# Fitting a minibinder to a Megamonas DUF7659 protein

The surface this binder covers on its target, a DUF7659 family protein from Megamonas, combines helices rich in polar and charged side chains with loops that carry aromatic rings.

Target sequence: MTYEEMKNKHQEEYDTFAKDKIFYIFTSSKEEFEKKLKEYGLNREDICSIGFGGFIKKKDKEELKNMSQRHRKEKQEAIEQDKDGSGFIKSMFLLELYNHEFAYTYDVEDTLNDLGYTMEQINNNPAFKNGLDLAIKAIIKDD

Starting minibinder, 64 residues: GKEEIIKALKRLIAERKQKAKNEFEFGRVSALRALLEEFEKTPISDAAILQWVRNVMEMSKANV

Co-folded model of the target and the binder:
Amino acid sequence: MTYEEMKNKHQEEYDTFAKDKIFYIFTSSKEEFEKKLKEYGLNREDICSIGFGGFIKKKDKEELKNMSQRHRKEKQEAIEQDKDGSGFIKSMFLLELYNHEFAYTYDVEDTLNDLGYTMEQINNNPAFKNGLDLAIKAIIKDD
Amino acid sequence: GKEEIIKALKRLIAERKQKAKNEFEFGRVSALRALLEEFEKTPISDAAILQWVRNVMEMSKANV
């Protein structure tokens, strides 16, 4: 499974959960908020905010947390299984270099910052170093 | 017009989906879709369009 395939799978799992468990209240006033909440048949004590005008019932919060933890674990396991960096790790850098327009900037720093890595971390991990080099070569070759 | 705003919002959603890589960012995409659905269902006047554009811009920020 490539990084992009895993990201799309995790996106779809989130979207399925959100369709069933997340609801939105897009209002500018407390009065309209309370009215909408009453229409959902809920009390303010039964919900919590997840940002962006989205809300979840407190009873469903643990399922969201567990899904997030599973998504992080699956990504980490795929990284660890890619011993030489030519598989999942290469696919991760390839997508994110593309998303940060590397073909025009020739700068990896934004990609690394967005993924949460420093160049030192990359250089001290042979699989990461190799995966990044392979991804860069793939983008330059397609230019 | 309303159709141009819908088209722009769909393009923004596609861009954010392509870049989304964690639950916070997945949530942003989900929220933008919910906003689009509400906008499409709402009988819209020209006077209301500006407020919906402001809502979209607020949700498109990296740090909301």
């Amino acid at each position: 499974m490539t990084y992009e395939e895993m990201k799309n799978k995790h996106q779809e799992e989130y979207d399925t959960f959100a369709k069933d468990k997340i609801f939105y209240i897009f209002t500018s006033s407390k009065e309209e908020f309370e009215k909408k909440l009453k229409e959902y048949g809920l009390n303010r004590e039964d919900i919590c905010s997840i940002g962006f005008g989205g809300f979840i019932k407190k009873k469903d919060k643990e399922e969201l947390k567990n899904m997030s933890q599973r998504h992080r674990k699956e990504k980490q396991e795929a990284i660890e299984q890619d011993k030489d960096g030519s598989g999942f790790i290469k696919s991760m850098f390839l997508l994110e270099l593309y998303n940060h327009e590397f073909a025009y900037t020739y700068d990896v720093e934004d990609t690394l910052n967005d993924l949460g890595y420093t160049m030192e971390q990359i250089n001290n991990n042979p699989a990461f170093k190799n995966g990044l080099d392979l991804a860069i070569k793939a983008i330059i070759k397609d230019d | 017009g309303k159709e141009e705003i819908i088209k722009a919002l769909k393009r923004l959603i596609a861009e954010r989906k392509q870049k989304a890589k964690n639950e916070f960012e997945f949530g942003r995409v989900s929220a933008l879709r919910a906003l689009l659905e509400e906008f499409e269902k709402t009988p819209i006047s020209d006077a209301a369009i500006l407020q919906w554009v402001r809502n979209v811009m607020e949700m498109s920020k990296a740090n909301v």

The target's helices contribute K7, Q11, Y14, D15, S68, H71 and N99, and its loops contribute Y24, F26 and F52. Each variant mutates the binder's parent sequence, meaning the best design so far. All structures and changes in binding are computed, not measured.

## 1. F24->Y + A34->I

What happens when two side chains on binder helix 2 grow?

Result: A predicted loss. In the parent sequence, F24 rests on target F52, and A34 on target Y24 and F26. The variant cannot be placed reliably, so crowding by the branched isoleucine is only a possible cause.

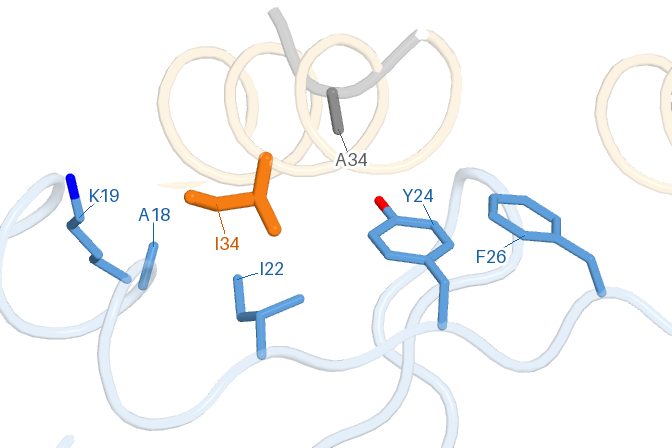
A34->I near target I22, Y24 and F26, with the old side chain gray, the new one orange and target residues blue. Each close-up shows one of several predicted models, with close polar atoms joined by dashes; the text counts only contacts that most of the models share.

## 2. F26->R + S60->Y

How does the binder fare with a ring removed from helix 2 and another added to helix 3?

Result: Predicted binding is much stronger, and this becomes the parent sequence. Binder R26 keeps the phenylalanine's contacts with target H10, Q11 and Y14 and adds a backbone hydrogen bond to Q11. Y60 grazes target F52, where serine had no steady contact. Binder F24 leaves target F52, but helix 3 gains packing on target F26 and T27, which may explain the gain. Neither mutation can be credited alone.

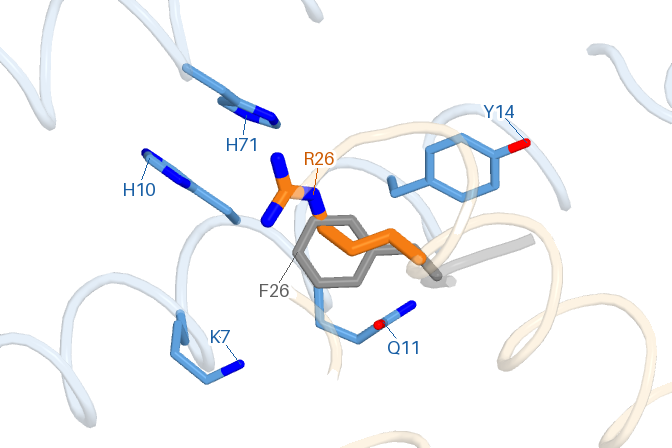
F26->R beside target H10, Q11 and Y14.

## 3. Q18->W + R33->L

Can hydrophobic side chains replace these polar ones?

Result: The variant underperforms badly in silico. Binder Q18 hydrogen-bonds to target N99, and R33 forms a salt bridge with target D15. No dependable pose emerges, perhaps because both polar pairings are disrupted together.

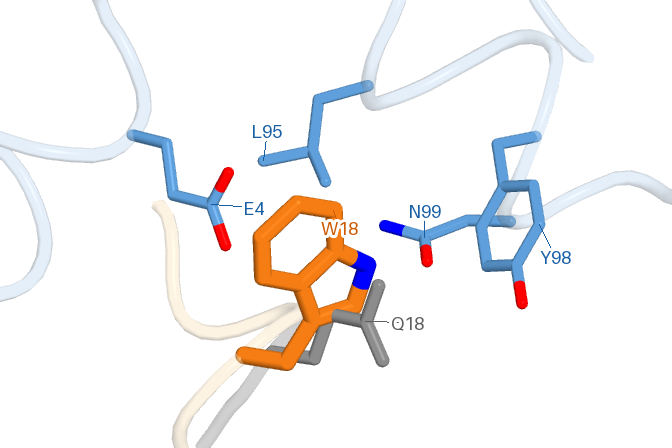
Q18->W, laid onto the parent's pose, near target L95, Y98 and N99.

## 4. S30->F + W52->K

What follows from a ring at position 30 and a charge at 52?

Result: A large predicted loss. In the parent sequence, S30 hydrogen-bonds to target D15 and Y24, while W52 lies against target F26, F52 and G53 and bonds to the T27 backbone. The variant's placement is uncertain, but losing both the hydroxyl and the broad indole is plausibly costly.

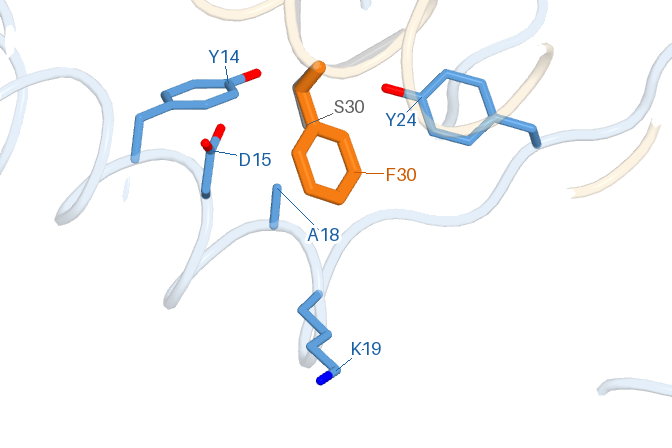
S30->F among target Y14, D15 and Y24.

## 5. Q18->I + I49->R

What if helix 1 gains an isoleucine and helix 3 trades one for arginine?

Result: The predicted effect is strongly negative. Isoleucine lacks the amide that Q18 offers target N99, and arginine puts a charge where I49 meets target F26. Either could matter, but there is no trustworthy pose to inspect.

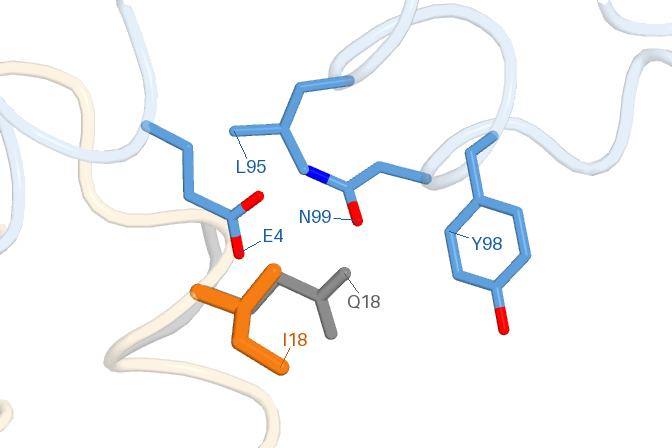
Q18->I, overlaid on the parent's pose, near target L95, Y98 and N99.

## 6. E23->D + R26->F

How does a shorter acid do alongside the return of phenylalanine?

Result: It outperforms the parent sequence in silico, and both mutations are kept. Binder D23 retains the glutamate's contacts with target Y14, S68 and H71, including the H71 hydrogen bond, and adds a bond to S68. The shorter reach may suit this site. Binder F26 gives up the backbone bond to target Q11 but touches K7, which also gains a backbone bond from binder K17.

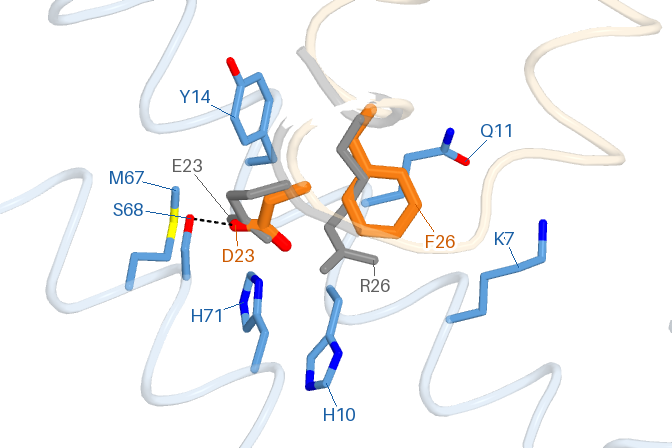
E23->D + R26->F with target K7, Y14, S68 and H71.

## 7. K17->F + R28->K

What comes of changing these two basic residues?

Result: Predicted binding is much weaker. Binder K17 touches target Q11 and makes a backbone bond to K7, while R28 leans on target F52. The variant has no well-defined placement, leaving the cause unresolved.

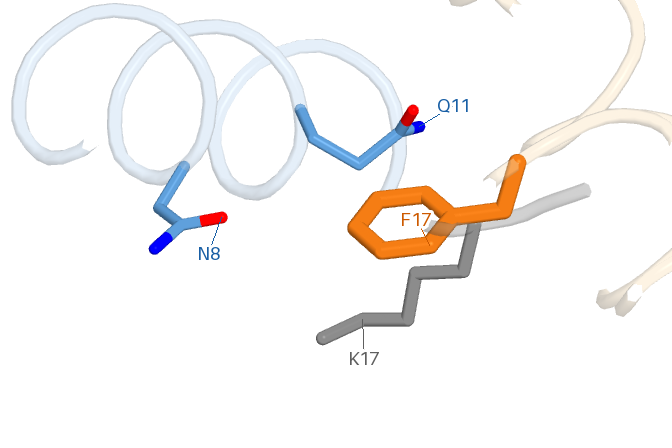
K17->F near target N8 and Q11.

## 8. D23->S + A31->D

Does it matter if the aspartate moves along helix 2?

Result: Predicted binding is essentially unchanged, and the parent sequence stays. S23 keeps the hydrogen bond to target S68 but loses Y14 and H71. D31 adds a hydrogen bond to target Y24, which alanine only touched, and reaches target F52. These changes may offset each other.

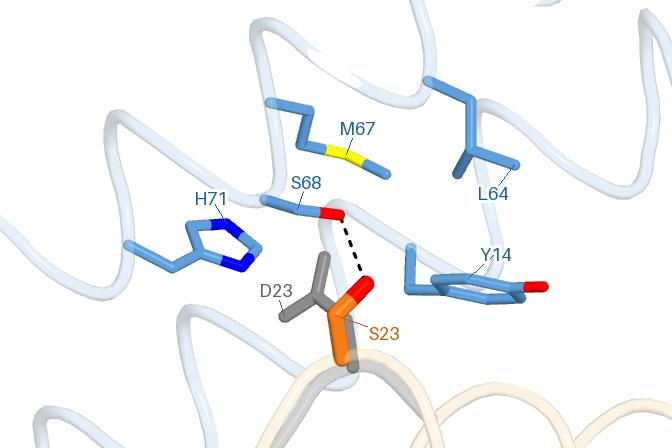
D23->S beside target Y14, S68 and H71.

## 9. Q18->R + D23->P

How do arginine and proline serve at two hydrogen-bonding positions?

Result: The pair is computed to be highly unfavorable. R18 keeps the backbone bonds to target K7 and N99 but loses the side-chain bond to N99. P23 merely touches target S68, without the aspartate's bonds to S68 and H71. The missing polar contacts are a likely cause.

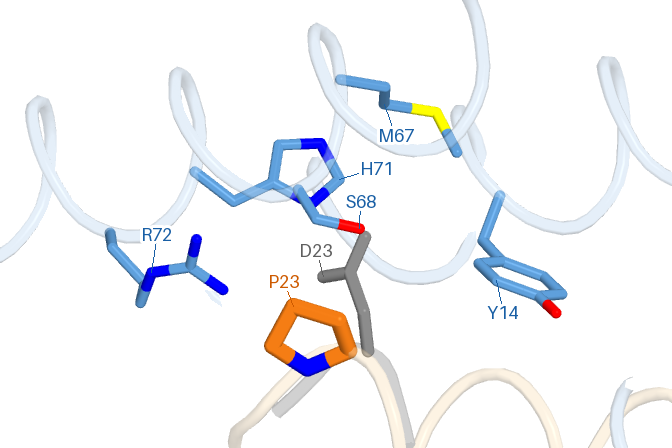
D23->P near target Y14, S68 and H71.

## 10. S30->F + L35->F

Do extra rings suit the target's aromatic loops?

Result: The predicted effect is negative. F30 trades the serine's hydrogen bond to target Y24 for packing against D15, A18, K19 and Y24. F35 meets target F26, as leucine did. Binder I49 and W52 lose contacts, suggesting that the added bulk unsettles helix 3.

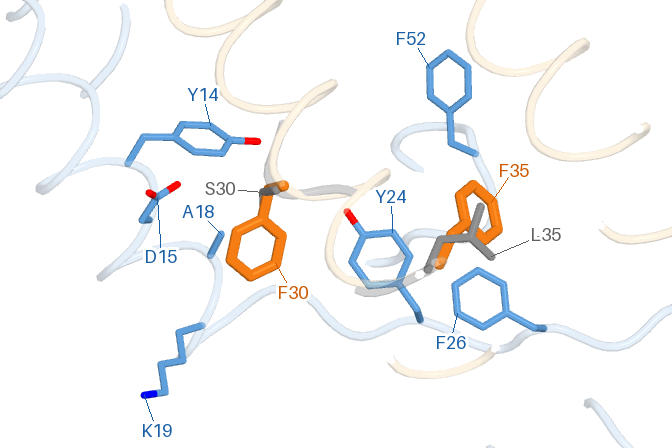
S30->F + L35->F with target D15, A18, Y24 and F26.

## 11. F26->Y + E38->R

What do an added hydroxyl and a reversed charge do to helix 2?

Result: They bring a large predicted loss. Y26 keeps the old ring's partners and adds a backbone bond to target Q11, and R38 touches target F26 as glutamate did. However, the binder shifts, and its K17, Q18 and K21 lose contacts with target K7, N99 and E96. That shift may outweigh the new contacts.

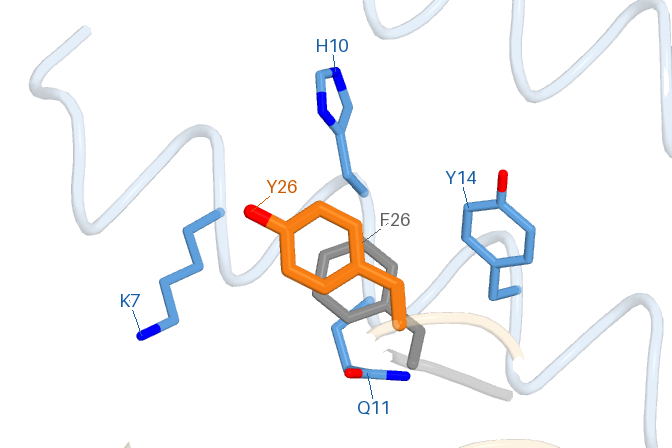
F26->Y among target K7, H10, Q11 and Y14.

## 12. R28->L + W52->R

What if arginine leaves position 28 and appears at 52?

Result: A predicted gain, and both mutations carry forward. L28 keeps contact with target F52, perhaps offering a better nonpolar match. R52 stays against target F26 and hydrogen-bonds to its backbone, replacing the tryptophan's bond to T27. Binder F24 and Y60 now settle against target F52, while E38 and I49 leave target F26.

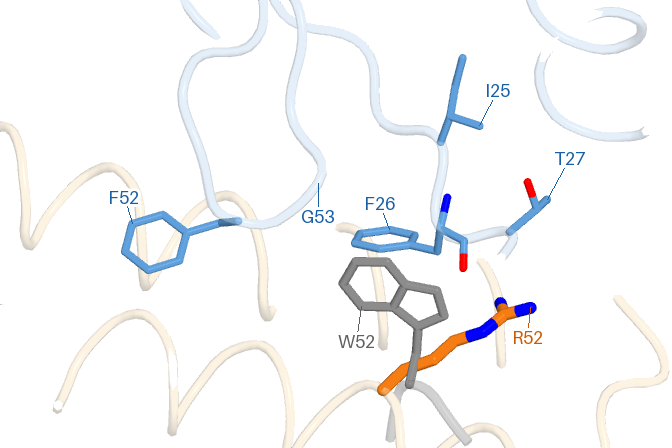
W52->R beside target F26, T27 and F52.

## 13. S30->N + M59->E

Can an amide and an acid sit beside the target's rings?

Result: The pair is computed to be favorable and joins the parent sequence. N30 preserves the serine's hydrogen bond to target Y24 and adds packing there. E59 touches target F52 as methionine did, reaches G51 and bonds to the F52 backbone. That backbone partner may be why an acid suits this spot.

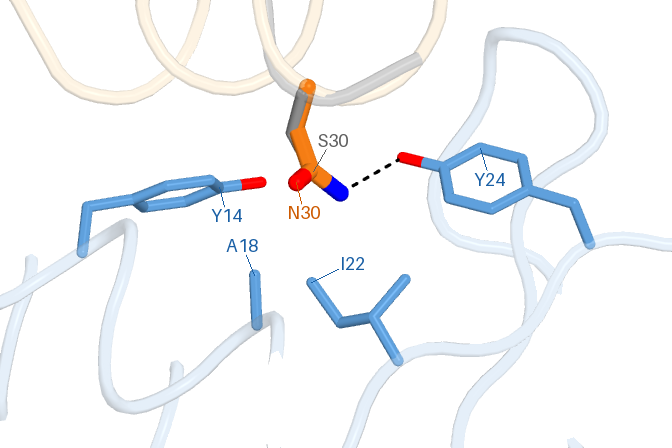
S30->N near target Y14, A18 and Y24.

## 14. N30->Q + Y60->E

How does a longer amide do together with another acid on helix 3?

Result: Predicted binding is weaker. Q30 leaves target Y24 for Y14, A18 and a hydrogen bond to D15, and binder A31 also loses its bond to Y24. E60 still meets target F52, though without a ring. Either change could account for the loss.

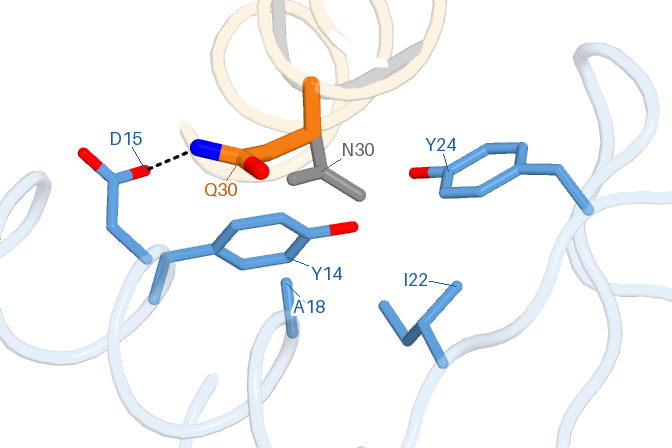
N30->Q among target Y14, D15, A18 and Y24.

## 15. R16->A + D23->P

What happens when proline is paired with alanine at position 16?

Result: This variant underperforms in silico. Binder position 16 has no steady target contact before or after. P23 again loses the hydrogen bonds to target S68 and H71, making it the likelier cause, despite new contacts from the binder's loop.

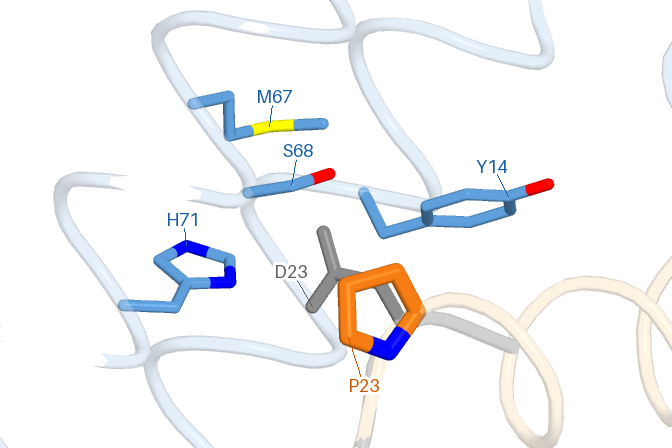
D23->P beside target M67, S68 and H71.

## 16. L35->S + E59->Y

What is the effect of shrinking position 35 and enlarging 59?

Result: The predicted loss is large. S35 gives up the leucine's contact with target F26. Y59 only brushes target T27, abandoning G51 and F52. The binder shifts and loses contacts with target K7 and N99 too, possibly because its hold on the loops has loosened.

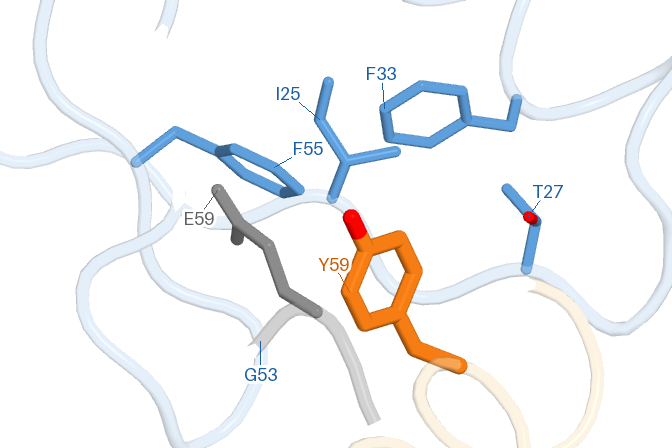
E59->Y, with the old binder laid onto the new pose, near target I25, T27 and G53.

## What does this target want from a binder?

The best design is variant 13, which carries E23->D + R28->L + S30->N + W52->R + M59->E + S60->Y relative to the start. Its predicted binding is much stronger than the start's, and its interface is modelled with confidence.

Final sequence: GKEEIIKALKRLIAERKQKAKNDFEFGLVNALRALLEEFEKTPISDAAILQRVRNVMEEYKANV

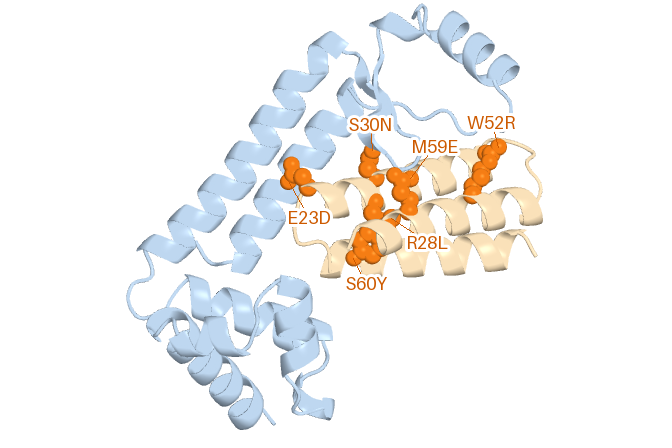
The final complex, with the target pale blue, the binder pale orange and side chains that differ from the start as orange spheres.

The predictions favor nonpolar cover for the target's aromatic loops: binder F24, L28, V56 and Y60 around target F52, L35 on target F26, and the small A31 and A34 against target Y24. Alongside them, binder R52 and E59 provide long polar side chains that bond to the loop backbone, and N30 provides a compact amide for target Y24.

Against the target's helices, they favor a ring at binder position 26, although arginine also fits, and matched polar partners: binder Q18 with target N99, D23 with target S68 and H71, R33 with target D15, and K21 with target D114.

The predictions disfavor variants that replace Q18 or put proline at 23, phenylalanine or glutamine at 30, or serine at 35 with tyrosine at 59. Because mutations come in pairs, these preferences for single positions remain inferences.